# Shaping a minibinder against an Lsr2 family protein

A tyrosine on one of the target's helices offered a binder both a ring to lean against and a hydrogen-bonding partner. The target was an Lsr2 family protein from Curtobacterium, and the starting design was a minibinder of 90 residues. Nothing was measured experimentally; all structures and binding effects were computational predictions.

Target sequence: MAQKVTTHLVDDLTGDTIEDGHGRTITFGFDGAHYEIDLTDDNADALREAFSDYIAAARKVTGRSGRTSTSTSSAPKRGNSEELAKIREWANANGHEVSSRGRISQAVRDAYDAAH

Starting binder sequence: SMKKFALSVLRIVRNLAKIVLREPSLRIIAIPLMKVLIKRLKKAGPNHPAIKLAIRFVEEAIEKAEKSPDEFYNFVEKEVDSVFEKVESQ

Backbone model:
């Protein structure tokens, strides 16, 4: 006999059960702490709007925006987009073809590392 | 419905007051969220009696939250049950 388990999200701001497909989990960080909150889609949108002025005023940190980049990634160059831009500039100056789409070939990276 | 939406907003504000009392730094998010809720209440039906009651309550809750976490919590805990009853009766 298969065990049936029914789980539903509960909206953490109202305490109401969320119908399947009508809510989501939002994650955010504040002041060095990470939070998760389960919200109806309407309440999640309201929270996003409440953040909008702060997001518009803030500088986005692209090298640190993903959790895998911050918590689990050990990429050798630590990188920020500045390092990748330097590699592309060097490659162009030295006659290597590089894509502007952000992917740099292994050969180009090896040549860069050998020269620097 | 308008009444159901107003009641939902009241529950949100009540829980925000508890959260902000426990973690005062979260006022920086709680206050803008309450302002968004007022905007949504006004969009939904600004002339509906339940909506008007909710807006008035949330506007004063924002004013108290801007002063301190304790004033916010005390105001909400003092007033929210009465406002729930008024909204439910609409």
């Amino acid at each position: 006999m298969a065990q049936k388990v029914t789980t539903h999200l509960v909206d953490d701001l109202t305490g109401d059960t969320i119908e399947d497909g009508h809510g989501r989990t939002i994650t955010f960080g504040f002041d060095g702490a990470h939070y998760e909150i389960d919200l109806t889609d309407d309440n999640a949108d309201a929270l996003r709007e409440a953040f909008s002025d702060y997001i518009a005023a803030a500088r986005k940190v692209t090298g640190r925006s993903g959790r895998t980049s911050t918590s689990t990634s050990s990429a050798p160059k630590r990188g920020n987009s500045e390092e990748l831009a330097k590699i592309r500039e060097w490659a162009n100056a030295n006659g290597h073809e590089v894509s502007s789409r952000g992917r740099i070939s292994q050969a180009v990276r090896d040549a860069y590392d050998a020269a620097h | 419905s308008m009444k159901k939406f107003a009641l939902s907003v009241l529950r949100i504000v009540r829980n925000l007051a508890k959260i902000v009392l426990r973690e005062p730094s979260l006022r920086i998010i709680a206050i803008p969220l309450m302002k968004v809720l007022i905007k949504r209440l006004k969009k939904a039906g600004p002339n509906h009696p339940a909506i008007k009651l909710a807006i008035r309550f949330v506007e004063e809750a924002i004013e108290k939250a801007e002063k301190s976490p304790d004033e916010f919590y005390n105001f909400v805990e003092k007033e929210v049950d009465s406002v729930f009853e008024k909204v439910e009766s609409q």

That tyrosine, Y54, formed an aromatic patch with the target's F30 and F51. The binder's helix 2 ran from this patch across the target's A46 and A50 to the acidic D42, D45 and E49. The binder's helix 1 met a target loop carrying L13, T14 and D16.

Each variant added one mutation to the baseline, meaning the best design so far, and was compared with it.

## Helix 2 and its aromatic and acidic partners

There was reason to expect that L26R made binding to the target much weaker. The binder's L26, in helix 2, had rested against the target's F30, whereas the arginine variant could not be placed reliably. Leucine offers an aromatic ring a compact, nonpolar surface, and a long, charged side chain probably suited that spot less well.

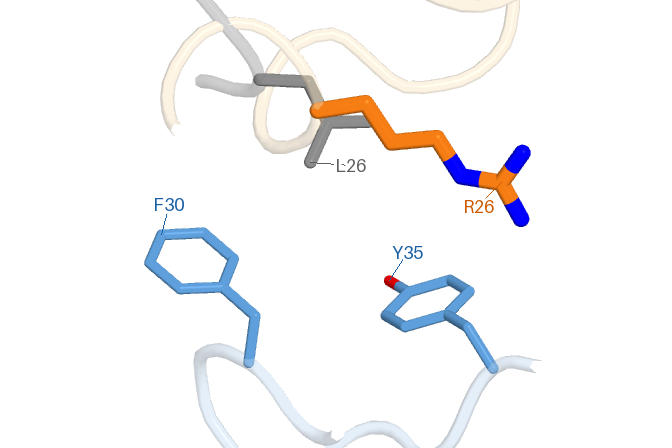
L26R near target F30 and Y35, with the old side chain in gray, the new one in orange and target residues in blue. The close-ups each come from a single predicted structure, whose polar contacts are dashed; the description keeps to bonds found in a majority of the models.

As a variant of the baseline, L26Y was predicted to be a far weaker binder. Tyrosine can in principle stack with a ring like the target's F30, but no dependable arrangement emerged to replace the leucine contact. Its rigid shape or polar hydroxyl may have been hard to accommodate.

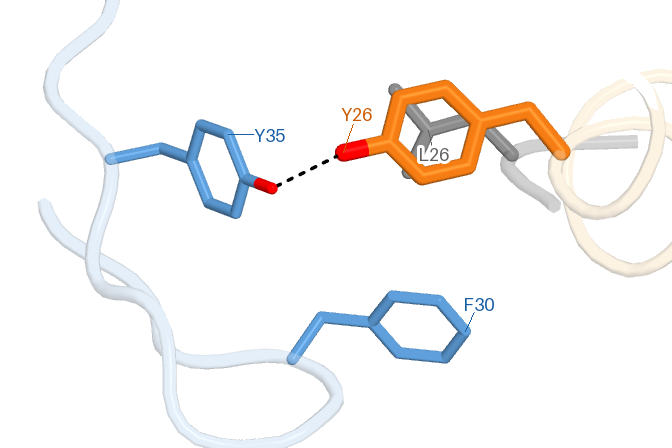
L26Y beside target F30 and Y35.

When it came to R40Q, predicted binding got much worse. In helix 2, the binder's R40 had hydrogen-bonded to the backbone of the target's D42, lain against D45 and A46, and formed a salt bridge with E49. Glutamine is shorter and neutral, so it plausibly lacked the reach or charge for this acidic stretch. The variant's placement was too uncertain to show which interaction mattered.

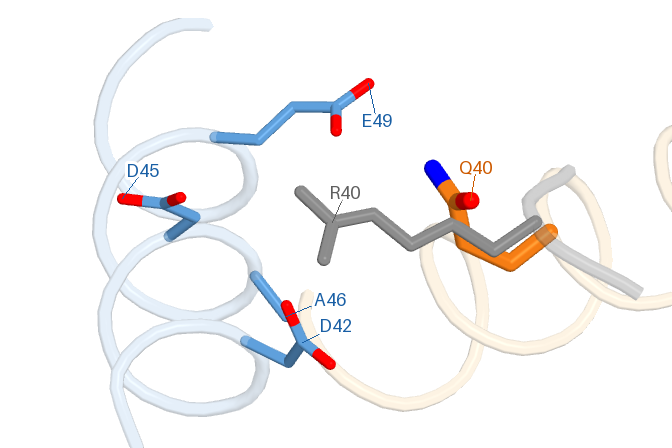
R40Q with target D42, D45, A46 and E49.

The calculations gave reason to expect that V36I weakened binding greatly. The binder's V36 had nestled among A46, E49 and A50 on the target helix, and with isoleucine the complex became poorly defined. Alanines let a neighboring helix approach closely, so there may have been no room for even one more carbon.

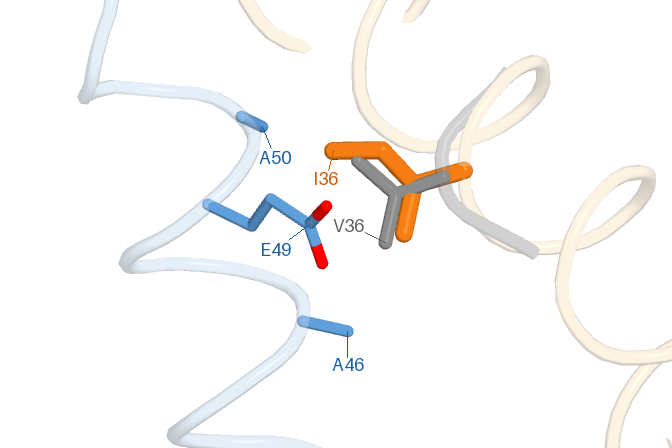
V36I facing target A46, E49 and A50.

Compared with the baseline, I29T was modelled as a much weaker binder. The binder's I29, also in helix 2, had pressed against the target's F51, while the threonine variant found no convincing fit. Threonine keeps the branched shape but is smaller and carries a hydroxyl, which is costly to bury without a partner. That polarity was a likely liability beside a phenylalanine.

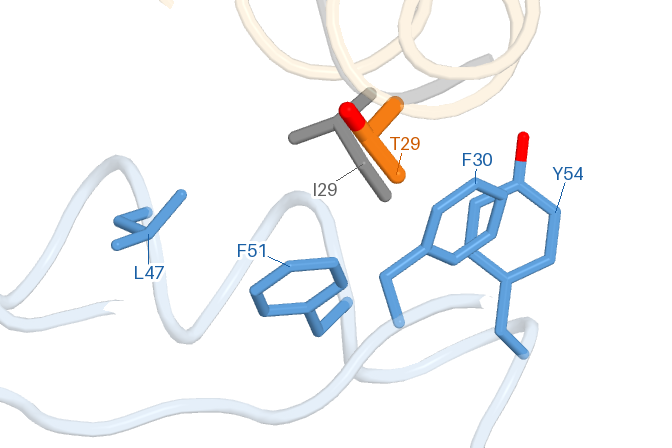
I29T among target F30, L47, F51 and Y54.

## Helix 1 and the target loop

As for N15I, computed binding got far worse. The binder's N15 had donated a hydrogen bond to the backbone of the target's L13, and the isoleucine variant had no trustworthy bound position. A wholly nonpolar side chain that branches near the backbone may have sat badly against the loop's polar groups. The result did not establish that the hydrogen bond itself was required.

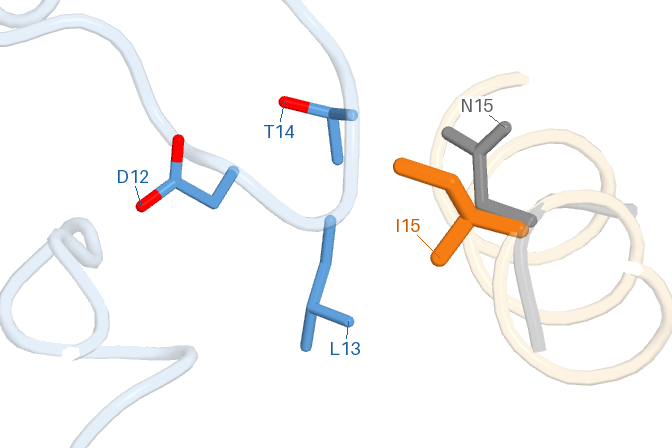
N15I laid onto the baseline's pose, near target D12, L13 and T14.

I12W was expected to make binding much weaker. The binder's I12 had fitted against the target's L13 and T14, but with tryptophan the way the proteins met was unclear. Both side chains are hydrophobic, so the bulk of the indole ring was the likelier problem.

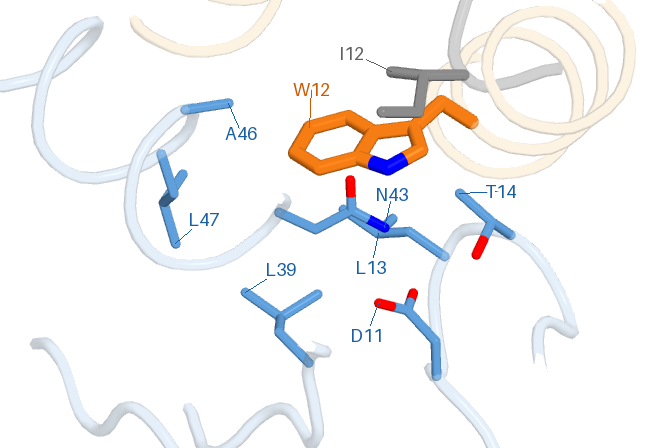
I12W with surrounding target residues, including L13, T14, N43 and L47.

## Nonpolar contacts and the charged rim

As a variant of the baseline, S25I was a weaker binder in the predictions. The binder's S25, in helix 2, had only grazed the target's F30, and isoleucine made fuller contact with the ring. The contacts therefore did not explain the decline, a reminder that an added hydrophobic contact need not improve a design.

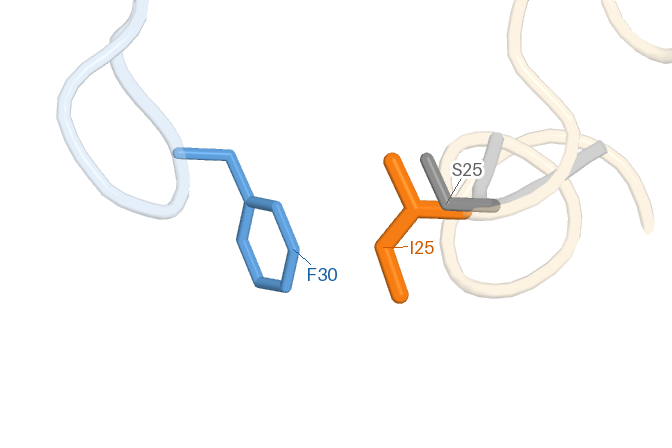
S25I next to target F30.

When it came to K39I, modelled binding fell sharply. The binder's K39 had reached from helix 2 to form a salt bridge with the target's E49. Isoleucine cannot pair with a carboxylate, and the variant settled into no clear binding mode. Losing the positive charge beside an acidic surface was a reasonable explanation.

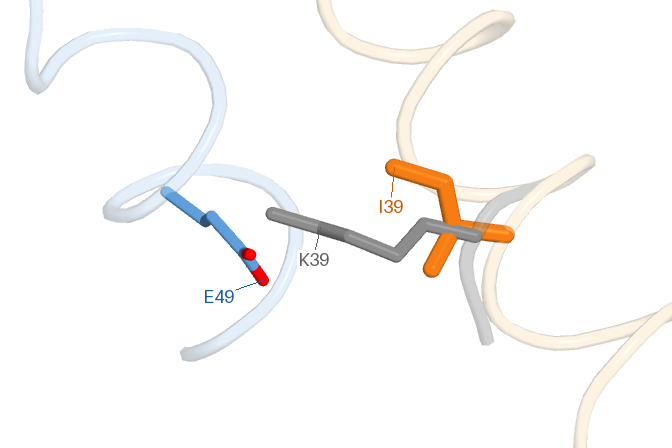
K39I opposite target E49.

There was reason to expect that K39L made binding far weaker. Leucine also removed the charge facing the target's E49 and left the complex uncertain. Because leucine is more comfortable in a helix than isoleucine, the shared outcome pointed toward the missing lysine more than toward poor helix formation.

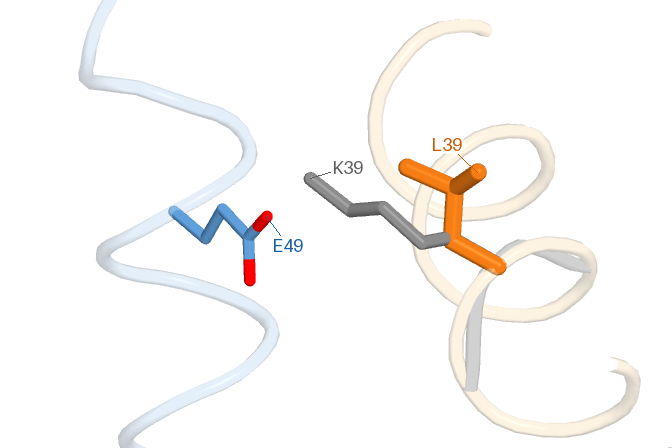
L39 of the K39L variant laid onto the baseline's pose, with target E49.

Set against the baseline, L16I was predicted to be a weaker binder. The binder's L16, in helix 1, had brushed the target's L13, and isoleucine kept no lasting contact with the target. So light a touch hardly explained the result alone; moving the side chain's branch point may also have disturbed the binder's own packing.

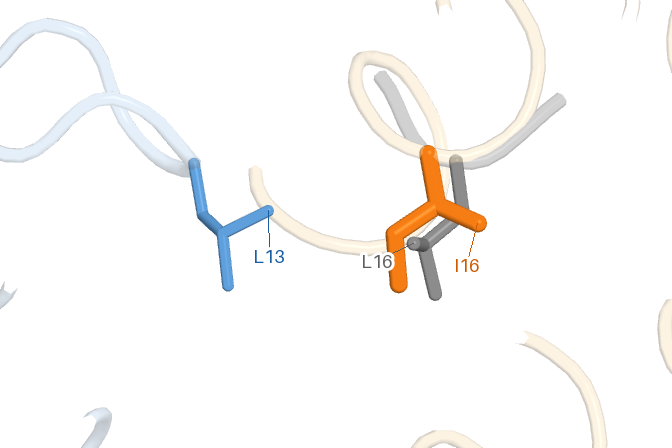
L16I near target L13.

With L26H, predicted binding got much worse. The leucine that had met the target's F30 became a polar ring, and the binder could no longer be positioned with any assurance. Arginine, tyrosine and histidine had now all fared poorly here, suggesting a preference for an aliphatic side chain.

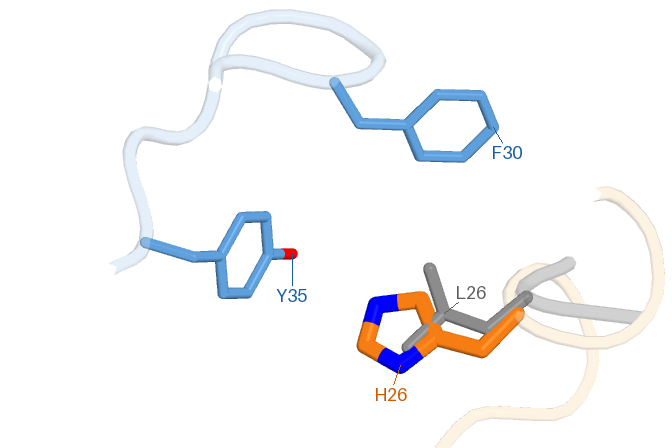
L26H alongside target F30 and Y35.

The modelling gave reason to expect that P32W weakened binding severely. The binder's P32, within helix 2, had tucked against the target's A50 and Y54. No reliable structure of the complex emerged with tryptophan. Replacing such a compact residue with the largest one probably kept the helices apart.

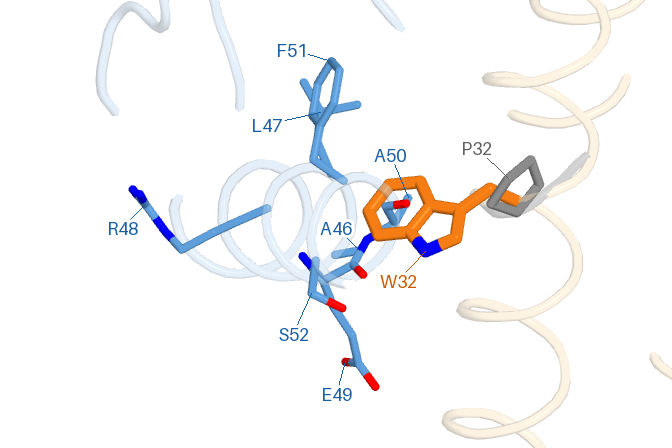
P32W laid onto the baseline's pose, along target residues A46 through S52.

As a variant of the baseline, I29A was computed to be a weaker binder. Alanine still touched the target's F51, as isoleucine had, but presumably covered less of it. The penalty was milder than with threonine, consistent with this position tolerating lost bulk better than added polarity. The starting design remained the baseline.

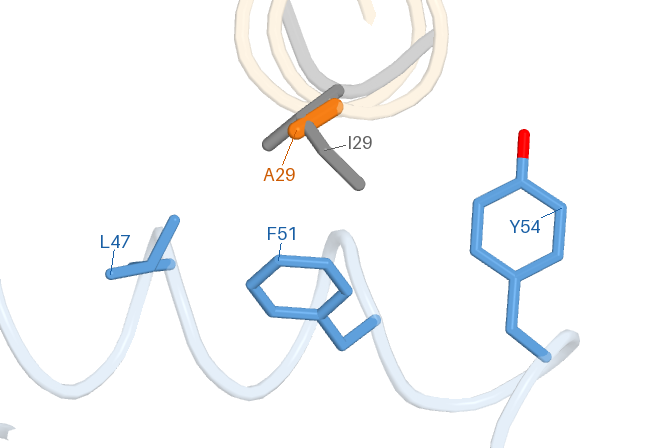
I29A with target L47, F51 and Y54.

## Polar groups along the loop and helix

When it came to N15R, predicted binding got better. In the binder's helix 1, asparagine's hydrogen bond to the backbone of the target's L13 gave way to arginine lying against that residue. Elsewhere, the binder's L26 gained contact with the target's Y35. Unlike isoleucine, arginine combines a flexible hydrocarbon stem with a polar tip, which may have let it cover L13 while staying hydrated. N15R was carried into the new baseline.

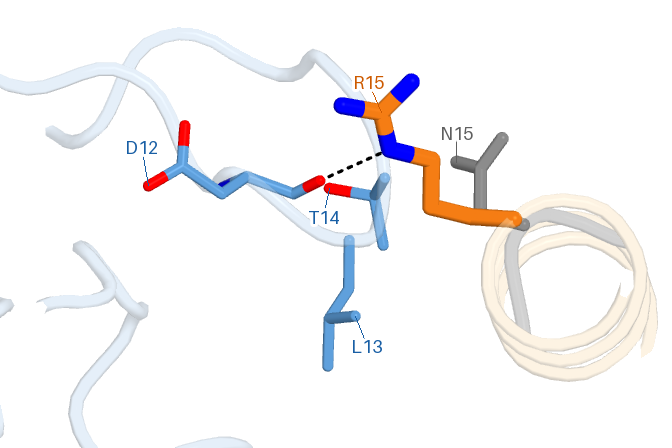
N15R beside target D12, L13 and T14.

There was reason to expect that K39P, added to the N15R baseline, made binding weaker. The salt bridge to the target's E49 disappeared, and proline made no persistent contact of its own. The binder's R11 and L26 gained contacts with the target's T14 and F30, respectively, but these apparently did not compensate. Lost charge was again a plausible cause, and K39 was retained. Since the baseline had changed, the milder penalty did not show that proline suited this position better than leucine or isoleucine.

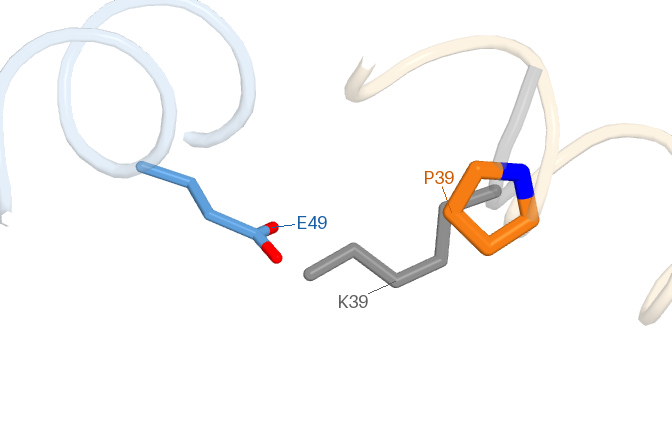
K39P across from target E49.

As a variant of the N15R baseline, R11K was predicted to be a stronger binder. The binder's R11, in helix 1, had formed a salt bridge with the target's D16. Lysine preserved it and also leaned on the target's T14, although the binder's L26 lost contact with the target's Y35. The slimmer side chain may have fitted the loop more closely while supplying the same charge. R11K joined N15R in the baseline.

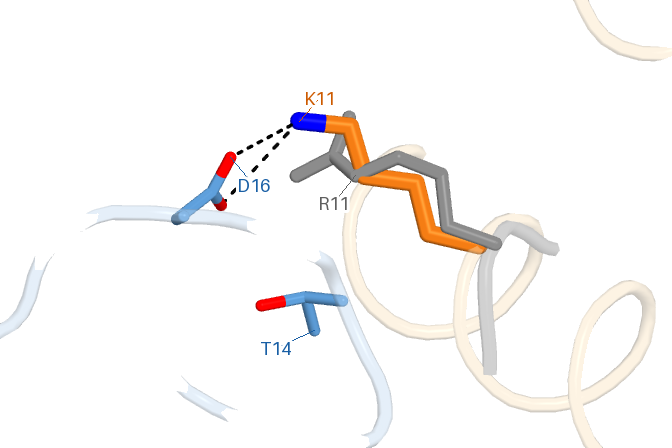
R11K with target T14 and D16.

As for L37Y, modelled binding got better. The binder's L37, in helix 2, had made no sustained contact with the target, whereas tyrosine hydrogen-bonded to the target's N43 and rested against A46. Its greater length and terminal hydroxyl probably reached partners that leucine could not. The binder's R40 lost its salt bridge to the target's E49, so that pairing appeared dispensable in this setting. L37Y was kept.

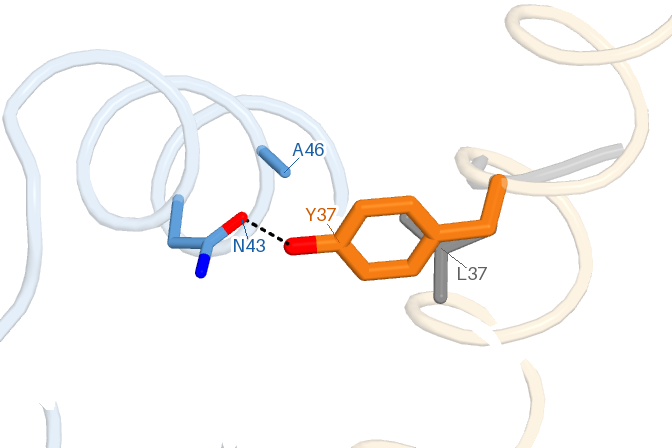
L37Y near target N43 and A46.

## The complete interface

The best design overall was R11K+N15R+L37Y. It was predicted to bind far better than the starting design, and its interface was modelled with confidence. In this complex, the binder's S25 and I28 lay against the target's F30, while the binder's L26 was once more in contact with the target's Y35.

Final binder sequence: SMKKFALSVLKIVRRLAKIVLREPSLRIIAIPLMKVYIKRLKKAGPNHPAIKLAIRFVEEAIEKAEKSPDEFYNFVEKEVDSVFEKVESQ

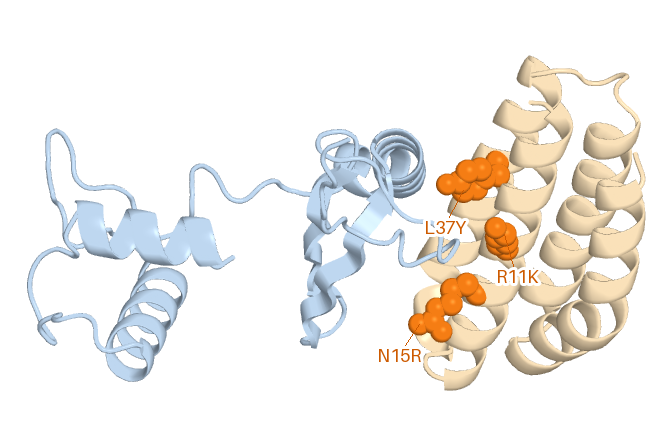
The whole final complex, with the target in pale blue, the binder in pale orange and the side chains of R11K+N15R+L37Y as orange spheres.

## What this target wanted from a binder

Along the binder's helix 2, the predictions favored closely fitting nonpolar side chains: leucine at 26 and isoleucine at 29 for the target's aromatic patch, and the compact P32 and V36 over its alanines. The binder's I28, whose backbone hydrogen-bonded to the target's Y54, also belonged to this core, as did the binder's L33, though neither was varied.

Toward the acidic end of the site, the predictions favored long side chains with charged or polar tips. The binder's K39 paired with the target's E49, its R40 reached the backbone of the target's D42, and a tyrosine at 37 engaged the target's N43. On helix 1, they favored lysine at 11 for the target's T14 and D16, with isoleucine at 12, arginine at 15 and leucine at 16 around the target's L13.

The predictions argued against extra bulk at binder positions 12, 32 and 36, polar groups at 26 and 29, a smaller side chain at 29, and removal of the positive charge at 39 or 40. They also disfavored isoleucine at 15, 16 and 25. The mutations they rewarded left the nonpolar core residues unchanged and placed side chains around them that could both pack against the target and present a polar tip.